Engineer: The target is mycothiol acetyltransferase from Oerskovia, possibly a single domain of it: MTSGTGRATSIEVAFLDDLADDAPSRAELLRALRDVTGAPGQDVFSASADQILTLAEADPDRHVLVVRRDGQVAGVGVLHPGGASDEMLDRLDGARPQDVVVFRGFLVDRHHQGVGVGSSVAAALPALVARLAERLRRKPFTSVVLVVDADNAAGLRAYTRAGFVDRGAYLDAVGRTQHVMALAVV

The starting minibinder is: SLEEIARALYEKASGEAFEQLVDHGMRVPPSVEELFEGLTPEETAEVERLAVDLYAEEIRRSR

Folding the sequences together gives this model.
Amino acid sequence: MTSGTGRATSIEVAFLDDLADDAPSRAELLRALRDVTGAPGQDVFSASADQILTLAEADPDRHVLVVRRDGQVAGVGVLHPGGASDEMLDRLDGARPQDVVVFRGFLVDRHHQGVGVGSSVAAALPALVARLAERLRRKPFTSVVLVVDADNAAGLRAYTRAGFVDRGAYLDAVGRTQHVMALAVV
Amino acid sequence: SLEEIARALYEKASGEAFEQLVDHGMRVPPSVEELFEGLTPEETAEVERLAVDLYAEEIRRSR
């Protein structure tokens, strides 16, 4: 017998394009993704779902991730090959932009907070990056990179536990300290 | 007026810098902060949406 909770929480992360094989299914998933709303105060660390999806719809190099918890849409994110900024690339030991995937636009719905969604997504990133290379019929990417605000302690902890290495920090355009974190992928 | 503020934000936070603002939350650069004074949260969100739309259009044109 398991303890008093008894049930397992199932957290699944997949590409939108792997989950939706026709236009009505895709539209339904996009509507659910747009309803993802972070907890109060999280707007200082992430874009809104609408902003994330607007840019992804404009840019074929931005690949949308659907996060589901127990079958319900619980979050959104983007894998963006070739999207690394100079600040990111400068800290990646001469990596070529095309070999690096940016993980950006990550937002967990407020109703799914505190149950390990962020950690589960971070842990899934190597497999997702490998899947992306397969879909694009290219050689494997060498790393996934992200930027996290120094004041986002929860994010820093989650990515560190997933094996991301802090590659250094910079001051962004509004004077906040941002950490470049990277994970070598196999 | 919201469109003018969105244009000012978009123009100030050019391309790669705009990505950084979007990645870390939409934050107003000091140079245009005065334009946001007095906006409700709803108006601020609309300005941000309009600015992201402008960037999205540039991406489409630049491909």

Analyst: Every structure and binding outcome here is computed, not measured.

Engineer: The first round is V28I+D53E. The binder's Val28 grazes the target's Val174, and Asp53 grazes the target's Thr54.

Analyst: Predicted affinity rises, making this the current lead. Both longer side chains keep the same light contacts, which leaves the gain unexplained.

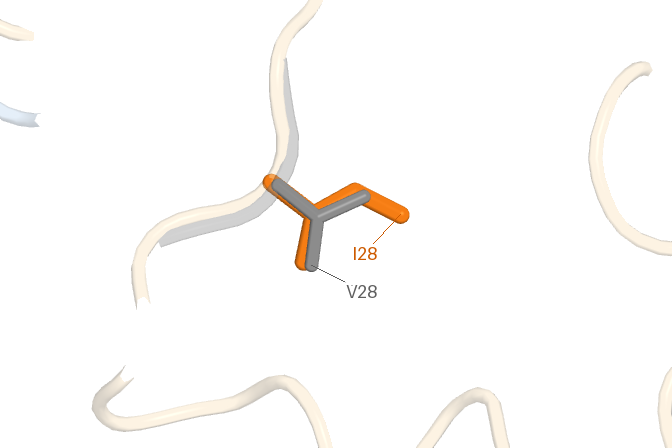
V28I, with no target residue close enough to draw; close-ups show old side chains in gray, new ones in orange and target residues in blue. Throughout, dashed lines are the polar contacts of just the one model drawn; a bond that most other predictions lack is treated as absent in the text.

Engineer: What about E16L+V22R+R60Q? Glu16 meets the target's Ser85 and Asp86 backbone, Val22 brushes its Ala47, Gln51 and Leu55, and Arg60 rests against its Ala58.

Analyst: Predicted binding is far weaker, with no reliable placement of the binder. Arginine may be too bulky at 22, but the three effects can't be separated.

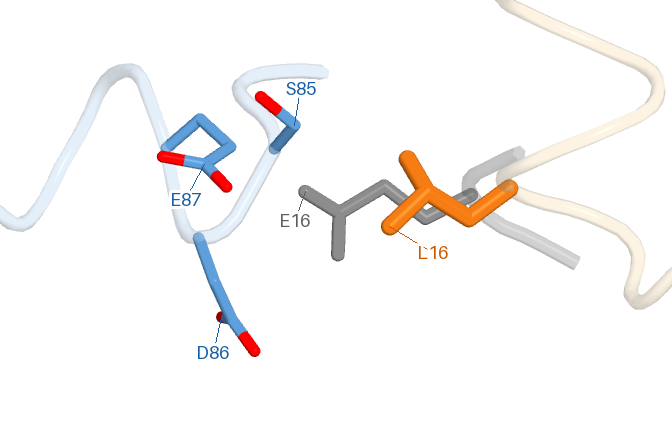
E16L beside the target's Ser85, Asp86 and Glu87.

Engineer: And H24N+V52N? His24 touches the target's Val147 and hydrogen-bonds to its Gln178, while Val52 lies against its Gln51, Thr54 and Leu55.

Analyst: That comes out behind in the prediction. Asn24 makes only glancing contacts, and Asn52 hydrogen-bonds to the target's Gln51 backbone but leaves Thr54. That bond probably doesn't repay the lost packing.

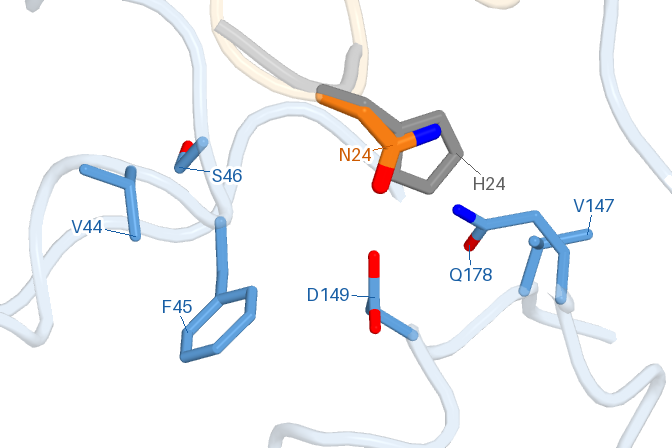
H24N with the target's Val44, Phe45, Val147, Asp149 and Gln178.

Engineer: Next is P29A+E53D. Pro29 skims the target's Val174, and Glu53 skims its Thr54.

Analyst: Predicted affinity falls, although Ala29 and the binder's Leu21 now sit against that valine. Losing proline may loosen the loop, or undoing D53E may matter.

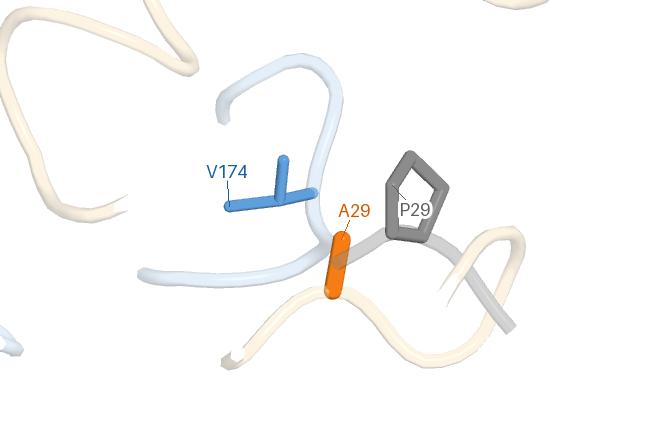
P29A near the target's Val174, with the old binder laid onto the new pose.

Engineer: What does T44S do? The binder's Thr44, in helix 3, has no lasting target contact.

Analyst: Predicted binding is essentially unchanged, and the current lead stays. Serine makes no steady contact either, so the missing methyl seems unimportant.

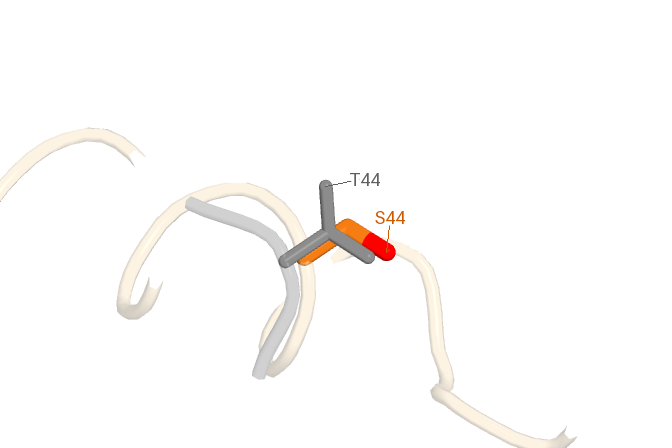
T44S, with no target residue near enough to show.

Engineer: How about E19Y+R27Y? Glu19 forms salt bridges with the target's Arg62 and Arg104. Arg27 pairs with its Asp149 and hydrogen-bonds to its Val44 backbone.

Analyst: This is predicted to weaken binding sharply, and no dependable pose emerges. Neutral tyrosines can't form salt bridges, a likely cause, though either mutation could dominate.

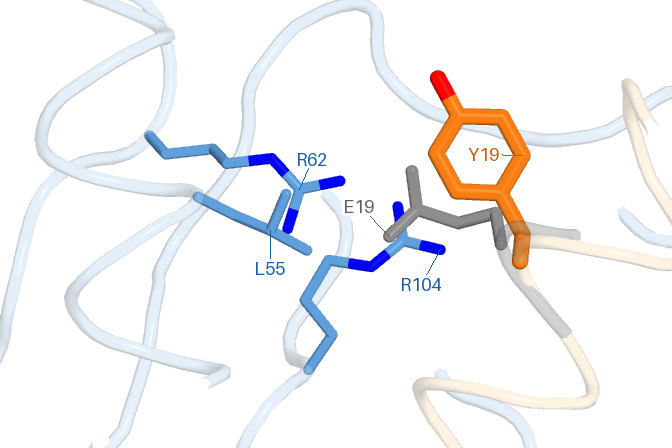
E19Y with the target's Leu55, Arg62 and Arg104.

Engineer: Then R60Y, where Arg60 leans on the target's Ala58?

Analyst: It ranks worse for predicted binding. Tyr60 hardly reaches that alanine, and the binder's Arg63 loses its hydrogen bond to the Ala58 backbone. A stiff ring may fit less well than a flexible chain.

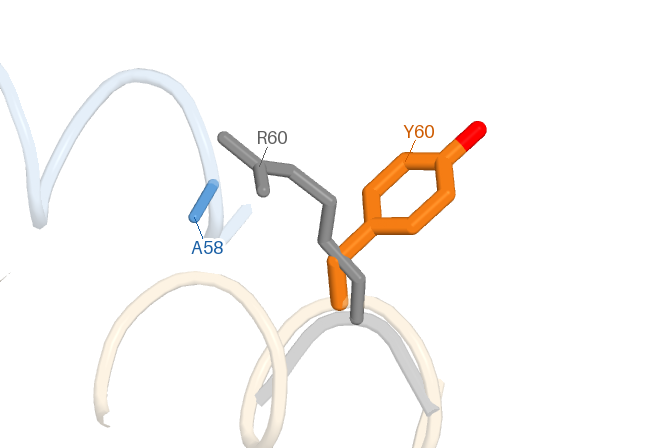
R60Y beside the target's Ala58.

Engineer: Now V52H+I59Y+R63N. Val52 contacts the target's Gln51, Thr54 and Leu55, Ile59 its Ala58 and Asp59, and Arg63 its Ala58 and Pro60.

Analyst: Predicted affinity drops steeply, and the binder's position becomes uncertain. Rings replacing compact aliphatic side chains may crowd the target's helix, but no single mutation can be blamed.

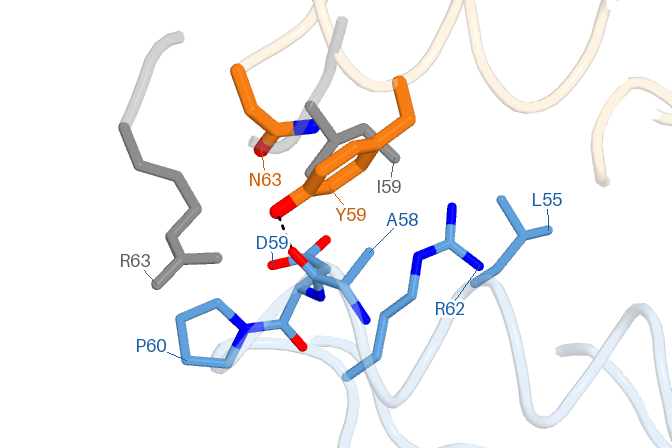
I59Y+R63N with the target's Leu55, Ala58, Asp59, Pro60 and Arg62.

Engineer: What about M26G+T44S+E48I? Met26 and Glu48 just reach the target's Gln51, and Thr44 makes no steady contact.

Analyst: The trio comes out ahead in the prediction and becomes the current lead. The pose shifts: Gly26 forms a backbone hydrogen bond with the target's Phe45, and Ile48 and Leu21 settle against that residue. Val22 now presses on the target's Gln51 and Ile52, while Glu16 loses its earlier grip. Since T44S alone was neutral, I suspect glycine lets the loop approach while isoleucine gives Phe45 a nonpolar partner.

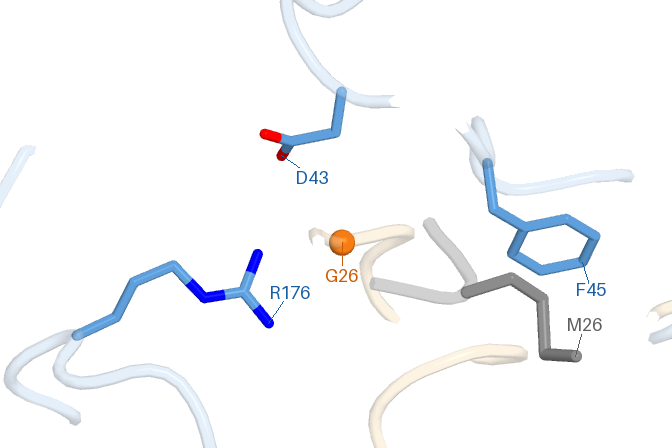
M26G with the target's Asp43, Phe45 and Arg176, the old binder laid onto the new pose.

Engineer: And E19D+H24R? Glu19 still bridges the target's Arg62 and Arg104, and His24 now lightly touches its Ala47, Val147 and Arg176.

Analyst: Predicted binding is much weaker. Asp19 keeps both salt bridges and Arg24 makes only faint contacts, so the interface offers no clear explanation.

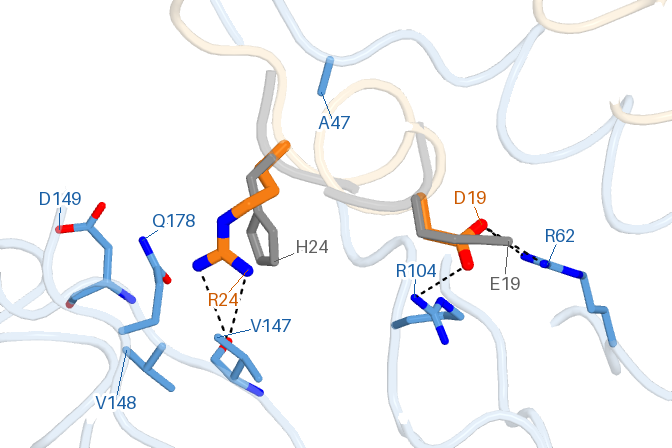
E19D+H24R with the target's Ala47, Arg62, Arg104, Val147 and Gln178.

Engineer: Next, E16T+R60W+R63N. Glu16 brushes the target's Ser85 and Tyr170, Arg60 meets its Ala58, and Arg63 its Pro60.

Analyst: It falls far behind in the prediction. The binder adopts a different pose, with none of the new residues holding a contact. Perhaps the two arginines help seat the binder's tail.

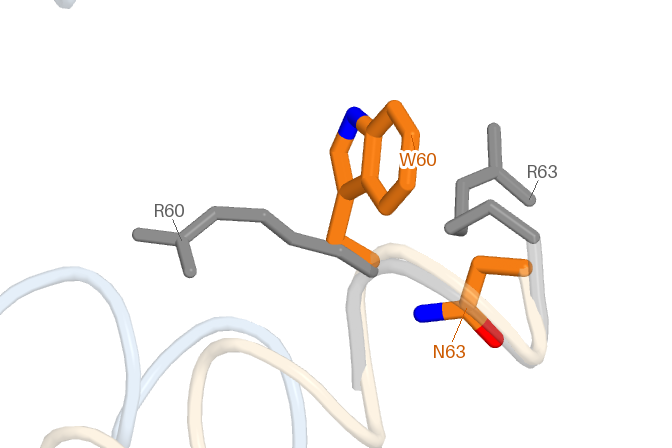
R60W+R63N, with the old binder laid onto the new pose and no target residue close enough to draw.

Engineer: What about P29A by itself? Pro29 now sits against the target's Val174.

Analyst: That is predicted to weaken binding. Alanine keeps the contact, so proline's value may lie in stiffening the loop.

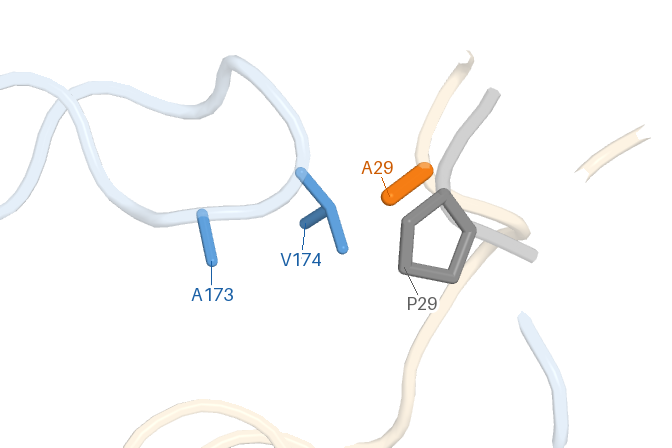
P29A beside the target's Ala173 and Val174.

Engineer: And H24R+R27A? His24 has its light contacts around the target's Val147, while Arg27 now pairs with its Asp43 and touches Val174.

Analyst: Predicted affinity falls a long way. Arg24 gains a salt bridge to the target's Asp172 and a hydrogen bond to Gln178, but the Asp43 bridge goes, as does the backbone bond of the binder's Gly26. Anchoring the loop apparently matters more.

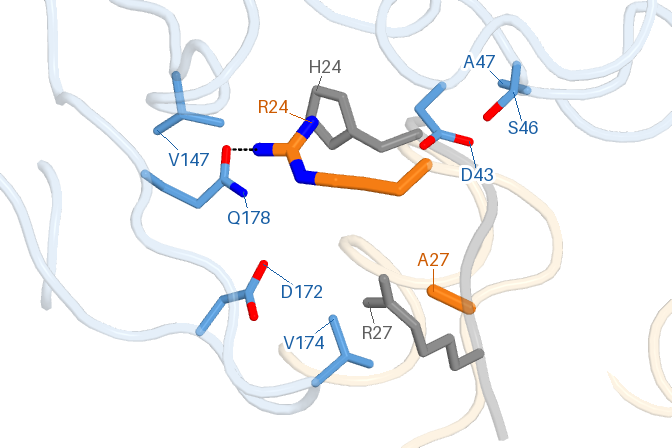
H24R+R27A with the target's Asp43, Val147, Asp172, Val174 and Gln178.

Engineer: How does E19D fare alone, given Glu19's bridges to the target's Arg62 and Arg104?

Analyst: Predicted binding holds about level, so the current lead keeps glutamate. Aspartate makes both bridges, suggesting that charge counts more than length. That points to H24R, or the combination, for the earlier E19D+H24R drop.

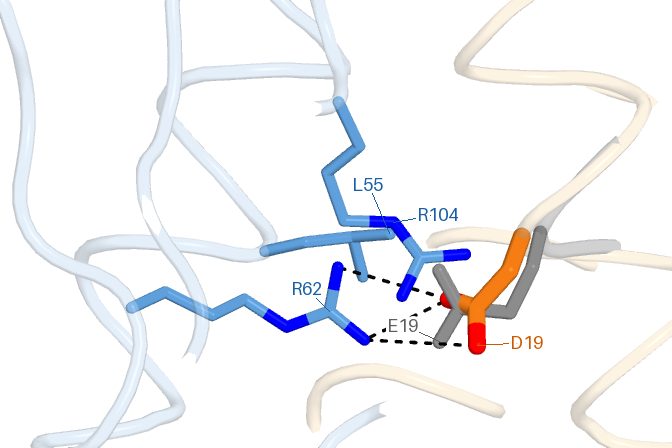
E19D with the target's Leu55, Arg62 and Arg104.

Engineer: And R27A alone, at the arginine touching the target's Asp43 and Val174?

Analyst: Predicted binding is weaker, though the loss is smaller than with H24R added. Ala27 holds no contact, and the binder's Asp23 loses the target's Arg104, which pairs with Glu16 instead. Arg27 seems to help keep the wider interface aligned.

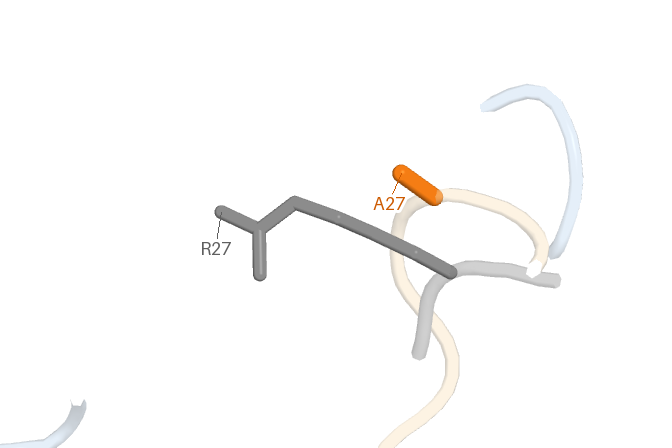
R27A, with the old binder laid onto the new pose and no target residue within drawing range.

Engineer: Now A17M+H24R. Ala17 has no regular target contact, and His24 skims the target's Ala47, Val147 and Arg176.

Analyst: The pair ranks far worse in the prediction, without a trustworthy pose. Every H24R variant has dropped sharply, perhaps because a long cation suits the space near the target's Arg176 poorly, but that mutation never appears alone.

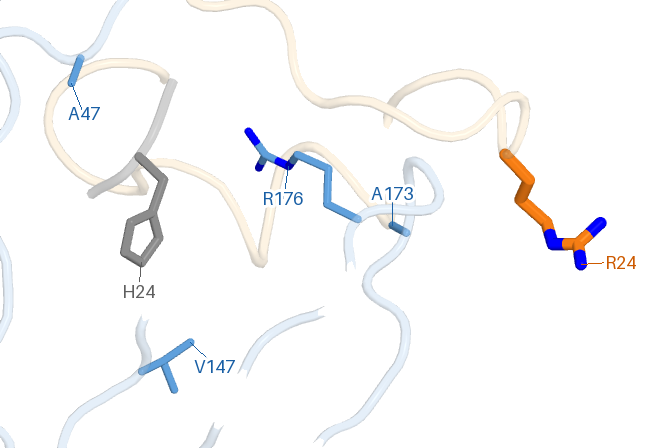
H24R with the target's Ala47, Val147, Ala173 and Arg176, the variant laid onto the earlier design's pose.

Engineer: What about L21M? Leu21, in helix 2, rests against the target's Phe45.

Analyst: It is predicted to strengthen binding and becomes the current lead. Met21 lightly touches the target's Phe45 and Val174, and the binder's Gln20 now also meets Val174. Methionine's flexibility may ease the fit, though such light contacts are thin evidence.

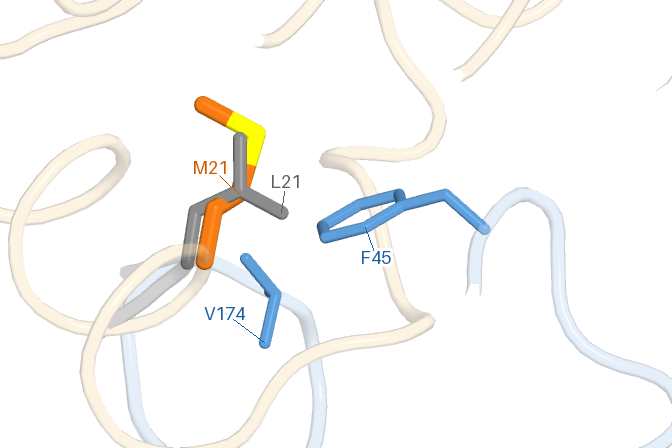
L21M with the target's Phe45 and Val174.

Engineer: Which design is best overall?

Analyst: The one carrying L21M+M26G+V28I+T44S+E48I+D53E, with a confidently modelled interface and far stronger predicted binding than the start: SLEEIARALYEKASGEAFEQMVDHGGRIPPSVEELFEGLTPEESAEVIRLAVELYAEEIRRSR

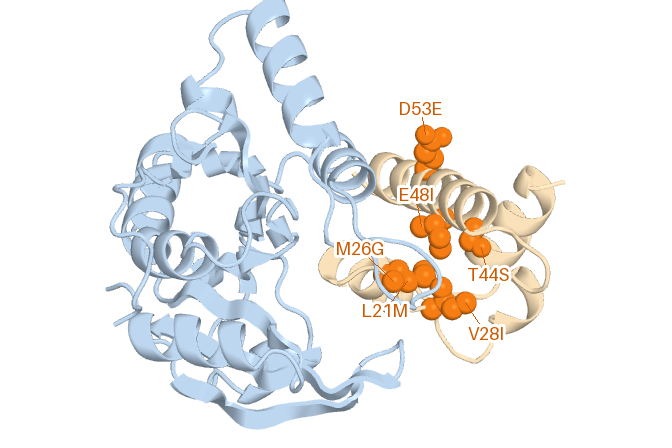
The final complex, with the target pale blue, the binder pale orange and side chains that differ from the start as orange spheres.

Engineer: So what does this target want from a binder?

Analyst: The predictions favor acidic residues on helix 2: glutamate or aspartate at 19 facing the target's Arg62 and Arg104, and Asp23 also facing Arg104. In the loop, they favor Gly26 bonding to the backbone of the target's Val44 and Phe45, Arg27 pairing with its Asp43, and Pro29 against its Val174.

Nonpolar side chains carry much of the rest. The binder's Ile28 and Phe36 cover the target's Val44, Ile48 meets its Phe45, and Met21 lies near Phe45 and Val174. Val22, Val52, Tyr55 and Ile59 line the target's helix from Gln51 to Ala58, with Arg60 and Arg63 at the far end.

Avoid alanine at 27 or 29 and tyrosine at 60, each predicted to weaken binding on its own. On evidence from combined mutations only, the predictions also discourage replacing His24, especially with arginine, removing the charge at 19, and putting polar or bulky residues at 22, 52 or 59.